# Designing a nanobody against a Paenibacillus FeS cluster biogenesis domain-containing protein

Target, the FeS cluster biogenesis domain-containing protein from Paenibacillus: MQITMTDGAVEQIKNKLPAGDGELKLAFDTEDCGCAVTGVPTLWITDRPNKQDVRAEGTPIPVWYDKHHELYFEDRMTLDYEPSRGDFVLKSRGQIYNAKMRLVDKRQQH

Starting nanobody, numbered sequentially along the chain: QVKLQESGGGLVQPGESLTLSCAVSVRIESLNRVGWYRQAPGKQREMVASIGKLGSTKYLDSVKGRFTVSRDNTKNTVKLQMNSLKPEDTAIYYCNAIMFSDSRLYEYWGQGTQVTVSS

Modelled complex:
């Protein structure tokens, strides 16, 4: 899976994740719901990748994702940042996956 | 509500062919990915073949060159052509669909169809 990061997205990630301090992961944030919803795409900062995690291609900052999630996305996506709202945007040529995507630091959550 | 209904399973001899079909209750163009998984007794469910919204395909390595996934937007169906069947292809085959709506991922499954390849 290939992800292109725009310059704005790279800048915002570097502000939150100085080199060598953690790992960036494209994950799903599950809502407390008993329906057929697997979750919403979200960026996490984690201490280390899980066993099932693999790296996305073409990223200037390493991005991990669970290999089992690969089929949920397209082969080529863009990670952008909208400075007026302070949101990340995950999109492809065919669709917007999440226009209000947050970067969440999971290293300090219980 | 997306409903998926498989058909075309059965008992065949090694080397024979079978075509699975999956009827989809919504316009198939609204789905991000459709495909086929299988589960043999005592094994984990595994992806066999899938086709994305833009037509990209992915296959399990052990079925590459033997199986072909396709979709028919006019008939709202997804098909799996299975050639050169082997006893190890024996499993329940499930149709699967993925849809993003309002940034949320939805996943749907059919009830499954049995494919048995005699040894």
């Amino acid at each position: 899976m290939q992800i292109t990061m725009t310059d704005g997205a790279v800048e915002q990630i570097k502000n939150k994740l100085p080199a060598g301090d953690g790992e960036l992961k494209l994950a799903f944030d599950t809502e407390d719901c008993g329906c057929a919803v697997t979750g919403v795409p979200t960026l996490w900062i984690t201490d280390r990748p899980n066993k099932q995690d693999v790296r996305a291609e073409g990223t200037p900052i390493p991005v991990w994702y669970d290999k089992h999630h690969e089929l949920y996305f397209e082969d080529r996506m863009t990670l952008d940042y909208e400075p007026s709202r302070g949101d990340f945007v995950l999109k492809s040529r065919g669709q917007i996956y999440n226009a209000k995507m947050r970067l969440v630091d999971k290293r300090q959550q219980h | 509500q997306v409903k998926l209904q498989e058909s075309g399973g059965g008992l065949v001899q090694p080397g024979e062919s079978l075509t699975l079909s999956c009827a989809v209750s919504v316009r198939i163009e609204s789905l991000n990915r459709v495909g086929w998984y299988r589960q043999a007794p005592g094994k984990q469910r595994e992806m066999v073949a899938s086709i994305g919204k833009l037509g990209s395909t992915k296959y399990l390595d052990s079925v590459k060159g033997r199986f072909t996934v396709s979709r028919d937007n006019t008939k709202n169906t997804v098909k799996l052509q299975m050639n050169s069947l082997k006893p190890e292809d024996t499993a329940i085959y499930y149709c699967n669909a993925i849809m993003f709506s309002d940034s949320r991922l939805y996943e749907y499954w059919g009830q499954g169809t049995q494919v048995t390849v005699s040894s």

All structures and effects of sequence changes described here were computed by prediction, and none was measured.

## The aromatic patch and the CDR2 loop

The first variant combined F100L and L105S in CDR3. Phe100 had packed against target Phe28, Pro41, Tyr72 and Tyr97, while Leu105 touched target Phe28, Thr38 and Tyr72 and made backbone hydrogen bonds to Thr38 and Gly39. The pair was computed to be strongly unfavorable, with no reliable binding pose. Shrinking both side chains probably left this aromatic patch poorly covered.

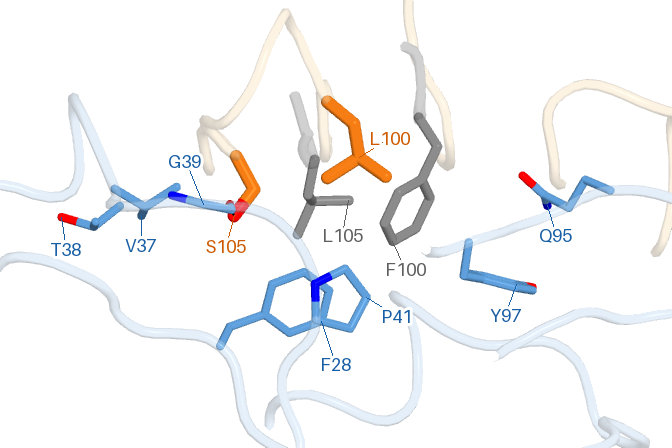
F100L and L105S near target Phe28, Pro41 and Tyr97, with old side chains in gray, new ones in orange and target residues in blue. In every panel, a dashed line is a polar contact in that particular model; the text follows the consensus of the predictions, so the two can differ.

G52S added a side chain in CDR2, where Gly52 had made no lasting contact. The replacement was computed to be favorable and became the current lead. Ser52 hydrogen-bonded to target Glu74, as did the backbone of binder Leu54, which also packed against it. Binder Ser56 gained a hydrogen bond to target Asp75. A small hydroxyl group suits a carboxylate and may have helped settle the whole loop against these acidic residues.

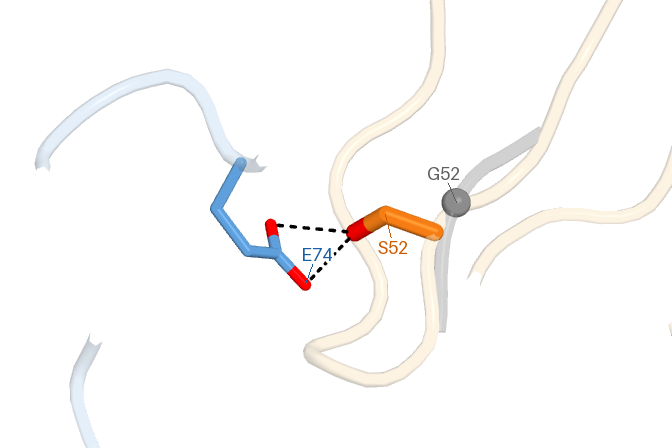
G52S beside target Glu74.

## Around target Asn98 and Glu74

M99R and S103G came next, both in CDR3. Met99 had no consistent partner, whereas Ser103 packed against target Asn98 and hydrogen-bonded to it. The computed effect was strongly unfavorable. Arg99 found no partner either, Gly103 only grazed the target, and CDR2 lost contacts with target Glu74. Removing the hydroxyl or loosening the loop could be responsible, but so could the added charge.

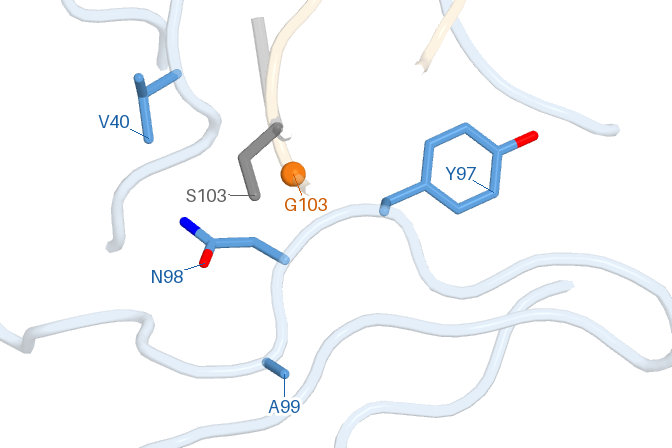
S103G near target Val40, Tyr97 and Asn98.

S103I changed that same partner of target Asn98 on its own, and was computed to be strongly unfavorable. Ile103 packed against target Tyr97 and Asn98 without the hydrogen bond, and binder Ser52 and Leu54 lost their hold on target Glu74. A larger, wholly nonpolar side chain may have shifted the nanobody at the expense of CDR2.

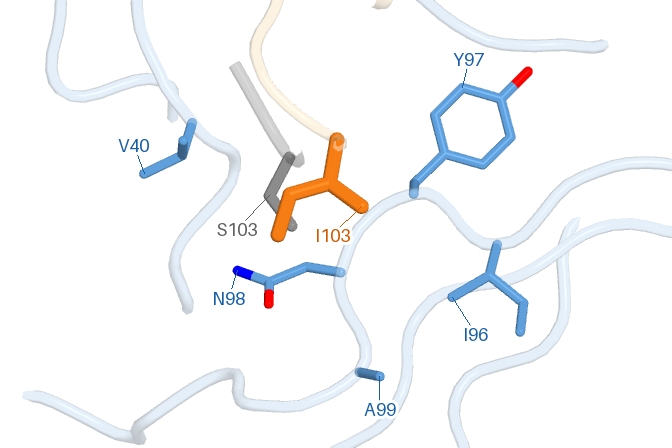
S103I near target Tyr97, Asn98 and Ala99.

L54D and L105F altered both loops. Leu54 had touched target Glu74 and Arg93, and Leu105 had lain against target Phe28, Thr38 and Tyr72. This variant was computed to be unfavorable. Asp54 brought a negative charge close to target Glu74, and the Ser52 hydrogen bond disappeared. Phe105 reached four target aromatic residues but lost the backbone bonds to Thr38 and Gly39, while binder Phe100 lost contact with target Phe28 and Phe73. Charge repulsion and competition between the rings were both plausible causes.

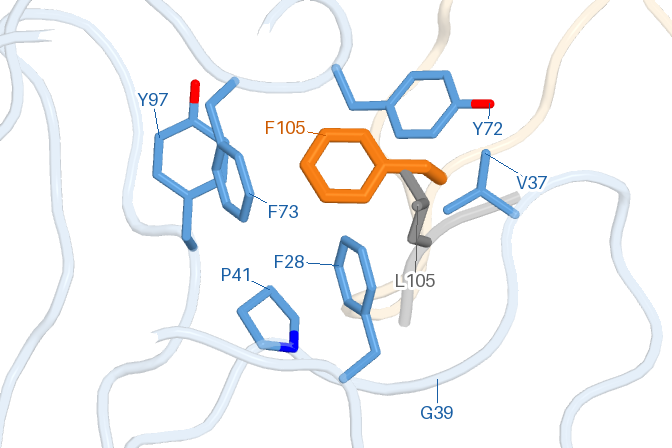
L105F among target Phe28, Tyr72, Phe73 and Tyr97.

In CDR3, I98F and S103T replaced an isoleucine resting on target Tyr72 and the serine bonded to target Asn98. Together they were computed to be favorable, and both entered the current lead alongside Ser52. Phe98 still packed against target Tyr72, and Thr103 against target Asn98, though without the hydrogen bond. A ring may offer the tyrosine a broader surface, but neither replacement was tested alone.

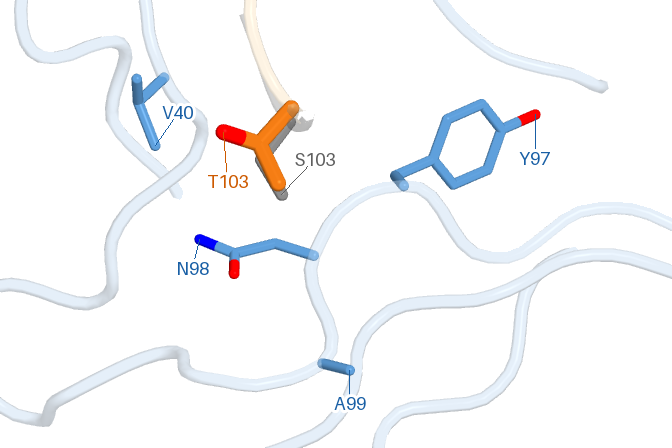
S103T near target Val40, Tyr97 and Asn98.

## The contacts with target Leu71, Tyr72 and Tyr97

F100L was next paired with L105Q. In the current lead, Phe100 touched target Phe28, Pro41, Phe73 and Tyr97, and Leu105 touched target Phe28 and Tyr72. The result was computed to be strongly unfavorable, and the complex could not be modelled with confidence. Glutamine is longer than serine but still polar, so it probably made a poor partner for these rings, especially beside a smaller residue 100.

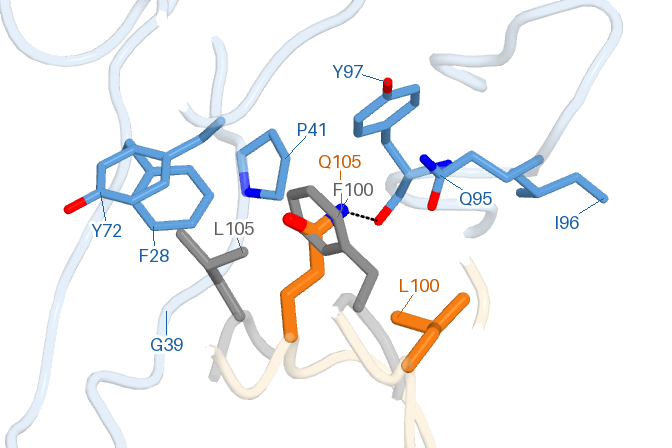
F100L and L105Q near target Phe28, Pro41, Tyr72 and Tyr97.

L54S and F98L reduced two side chains, the leucine against target Glu74 and the phenylalanine against target Tyr72. Their combined effect was computed to be strongly unfavorable. Leu98 still reached the tyrosine, but Ser54 had no stable contact, and binder Ser52 and Lys53 lost their hydrogen bonds to target Glu74. Leu54 may have helped position CDR2, although the lost ring could also have mattered.

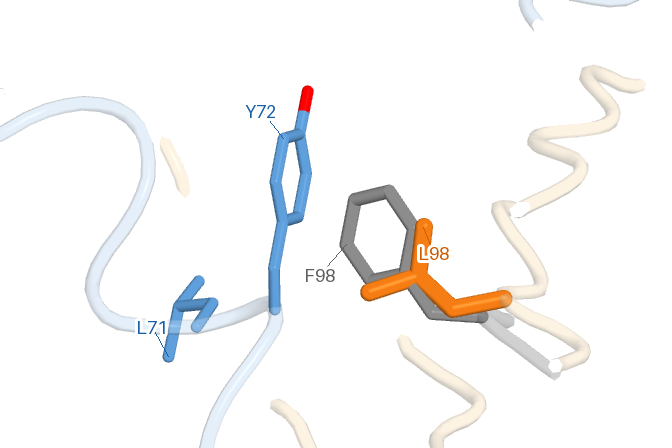
F98L beside target Leu71 and Tyr72.

F100I and T103S exchanged the ring in the aromatic patch for a branched side chain and restored serine beside target Asn98. This combination was computed to be strongly unfavorable. Ser103 regained its hydrogen bond. Ile100 made a backbone hydrogen bond to target Gln95 but kept only Tyr97 of its four packing partners, and CDR2 lost bonds to target Glu74. Since earlier leads had carried Ser103, the missing ring was the likelier cause.

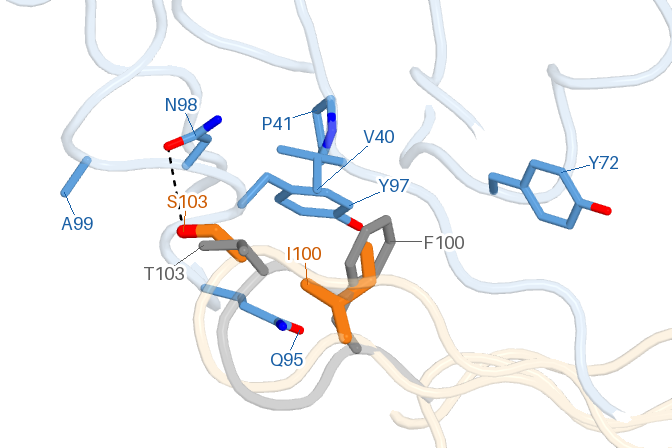
F100I and T103S near target Pro41, Gln95, Tyr97 and Asn98.

S50D placed an acid in CDR2, where Ser50 had just brushed target Leu71, and F100Y added a hydroxyl to the ring lying between target Phe28 and Tyr97. The pair was computed to be strongly unfavorable and gave no dependable pose. Either polar group might have been costly to bury against a hydrophobic surface.

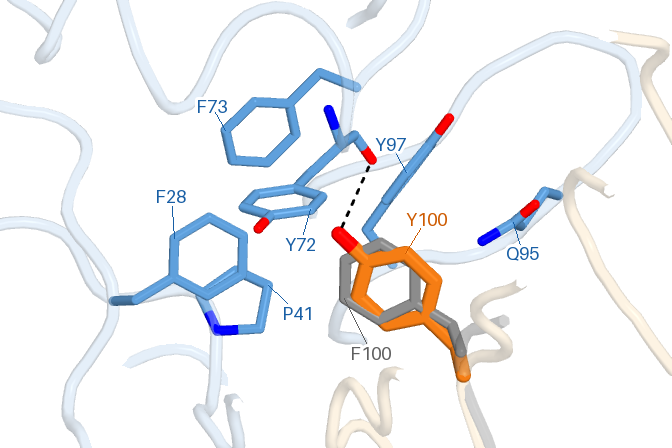
F100Y near target Phe28, Pro41, Phe73 and Tyr97.

## The CDR3 strand and its neighbors

Y106N replaced a CDR3 tyrosine that only lightly touched target Val37 and Thr38. This single replacement was computed to be unfavorable. Asn106 was similarly peripheral, skimming target Ala36, Val37 and Thr38, so the contacts did not explain the result.

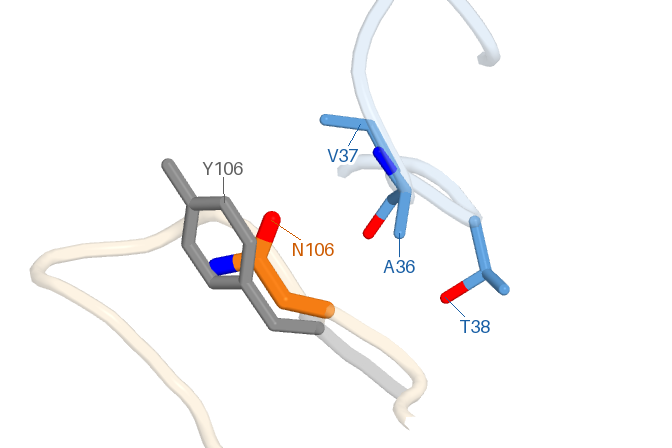
Y106N beside target Ala36, Val37 and Thr38.

K58T was combined with F98M. Lys58 in CDR2 had formed salt bridges with target Glu70 and Asp75 and packed against target Leu71, while Phe98 rested on target Tyr72. The computed outcome was strongly unfavorable, with the docking left uncertain. Threonine lacks both the charge and the reach of lysine, and flexible methionine may have been a poorer match for the tyrosine.

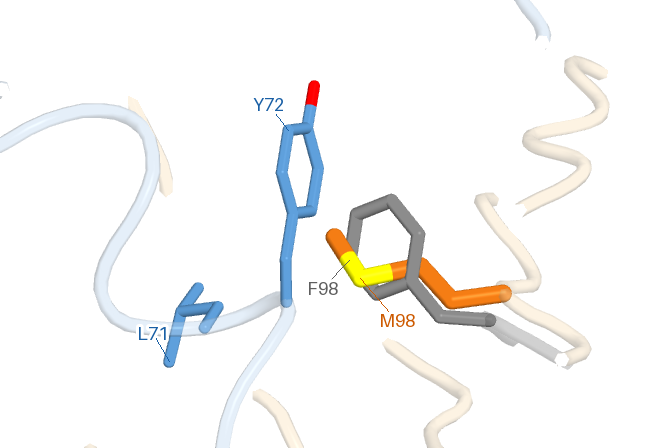
F98M beside target Leu71 and Tyr72.

F98Y and L105E changed two residues that both packed against target Tyr72, with Leu105 also touching target Phe28. These replacements were computed to be strongly unfavorable, and no convincing pose emerged. A carboxylate among aromatic rings would give up water without gaining a countercharge, which made Glu105 a plausible culprit, though Tyr98 could not be cleared.

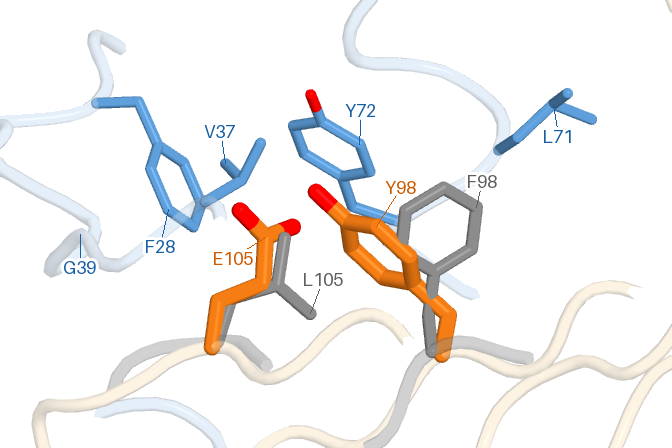
F98Y and L105E near target Phe28, Leu71 and Tyr72, with the variant laid onto the earlier design's pose.

L105Y and E107R enlarged the leucine against target Phe28 and Tyr72 and reversed the charge of a residue at the fringe of target Ala36 and Val37. The variant was computed to be strongly unfavorable, and its placement on the target was unreliable. Tyrosine may have been too bulky to preserve the backbone bond to target Gly39. The contribution of Arg107 remained unknown.

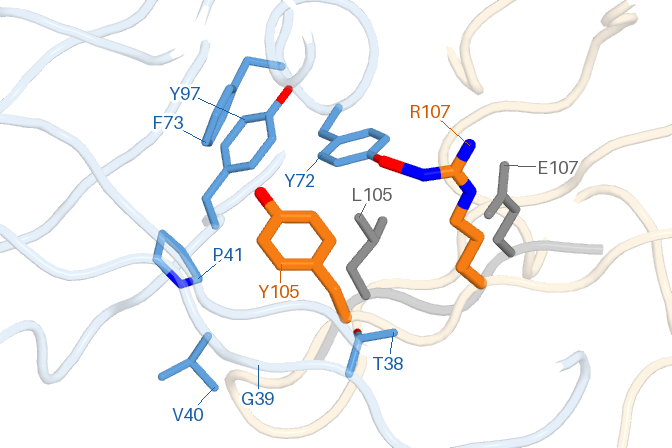
L105Y and E107R near target Thr38, Gly39, Tyr72 and Tyr97.

L105F and Y106L moved the aromatic ring one position earlier in CDR3, from the light contact with target Val37 and Thr38 to the site against target Phe28 and Tyr72. This too was computed to be strongly unfavorable, without a well-defined complex. The earlier variant with Phe105 had lost backbone pairing, and Tyr106 had been costly to replace, so both changes may have contributed.

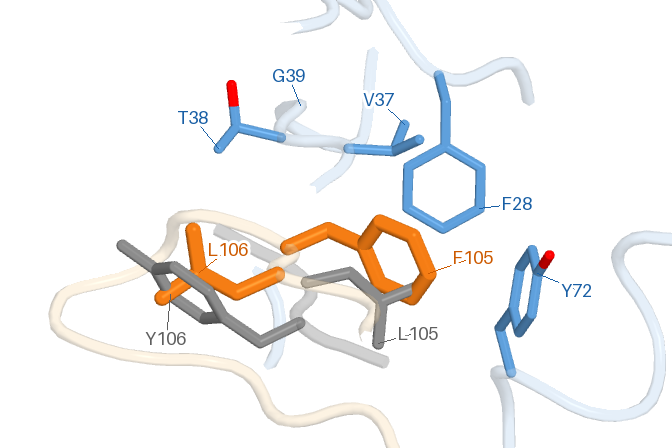
L105F and Y106L near target Phe28, Val37, Thr38 and Tyr72.

## CDR2 and CDR3 together

T57I changed a CDR2 residue with no regular target contact, and T103S shortened the threonine against target Asn98. The pair was computed to be favorable and was carried into the current lead. Ser103 again hydrogen-bonded to target Asn98, while binder Arg33 lost a bond to the backbone of target Phe73. Ile57 stayed clear of the target. The restored bond may have helped, or isoleucine may have steadied the nanobody's own strand.

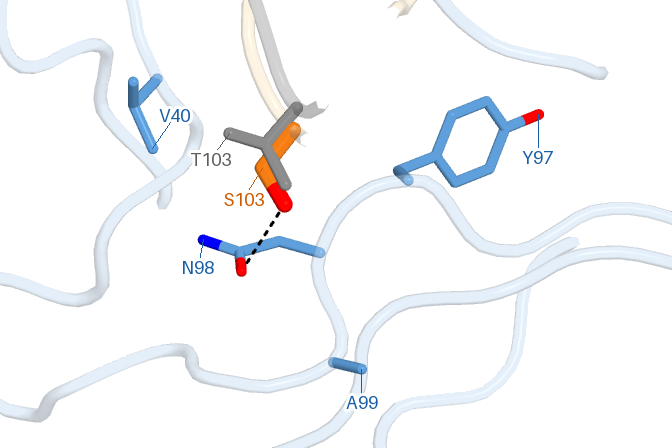
T103S near target Val40, Tyr97 and Asn98.

F98I and F100W returned isoleucine to the site on target Tyr72 and enlarged the ring against target Phe28, Pro41, Phe73 and Tyr97. The combination was computed to be unfavorable. Ile98 kept its contact, and Trp100 added packing with target Tyr72 and Gln95 and a hydrogen bond to the Tyr72 backbone. However, binder residues 52 to 54 lost their bonds to target Glu74. Extra contact in CDR3 seemed to come at the expense of CDR2, though either replacement could have caused this.

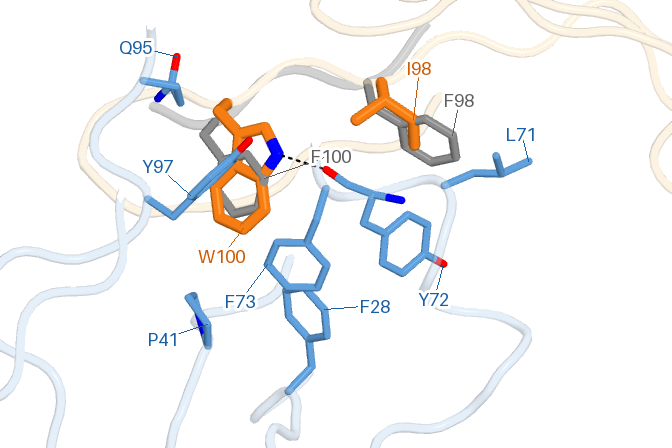
F98I and F100W near target Phe28, Tyr72, Phe73 and Tyr97.

S52R and R104I replaced the serine bonded to target Glu74 and a CDR3 arginine lying along target Val37 and Val40. The computed effect was strongly unfavorable. Arg52 bonded to the backbone of target Leu71 and Phe73 instead of pairing with Glu74, and binder Lys53 and Leu54 lost their bonds to that glutamate. Ile104 scarcely reached target Gly39 and Val40. Arginine was probably too long for position 52 despite its complementary charge, and isoleucine perhaps too short for position 104.

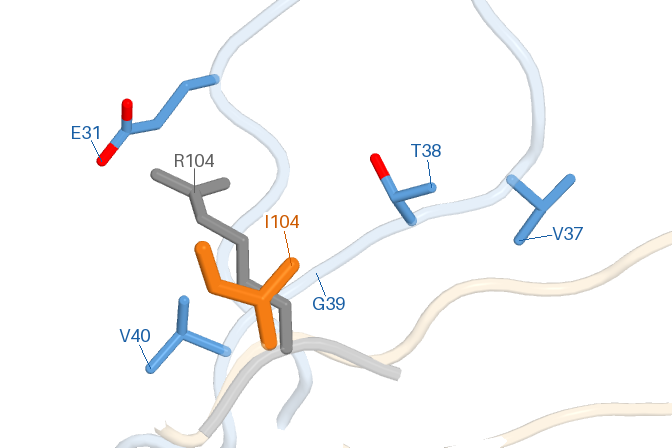
R104I near target Val37, Gly39 and Val40.

## The whole interface

The best design carried G52S, T57I and I98F, with position 103 back at serine. It was computed to be much more favorable than the starting nanobody, and its interface was modelled with confidence.

Its sequence: QVKLQESGGGLVQPGESLTLSCAVSVRIESLNRVGWYRQAPGKQREMVASISKLGSIKYLDSVKGRFTVSRDNTKNTVKLQMNSLKPEDTAIYYCNAFMFSDSRLYEYWGQGTQVTVSS

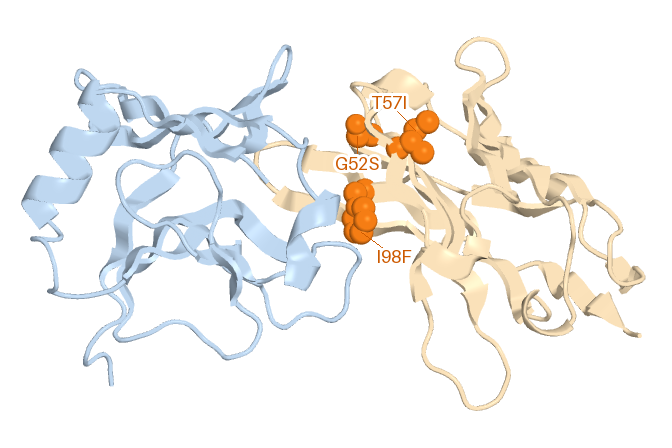
The final complex, with the target in pale blue, the nanobody in pale orange and the side chains that differ from the start as orange spheres.

The predictions favored a binder that held the target's aromatic patch and acidic edge at once. On the patch, they favored Phe100 and Leu105 against target Phe28 and its neighbors, with Phe98 on target Tyr72 and the CDR3 backbone paired with target Ala36, Thr38 and Gly39. Every variant that altered position 100 or 105 was computed to be unfavorable, although each carried a second replacement. Position 103 suited a small hydroxyl-bearing side chain beside target Asn98, and tyrosine was preferred to asparagine at 106.

At the acidic edge, the predictions favored a small hydrogen-bond donor at 52, leucine at 54 and a long, positive side chain at 58, together engaging target Glu70, Glu74 and Asp75. They argued against polar or charged groups in the aromatic patch, an acid near target Glu74, and added bulk that gained local contacts while pulling CDR2 away from that glutamate.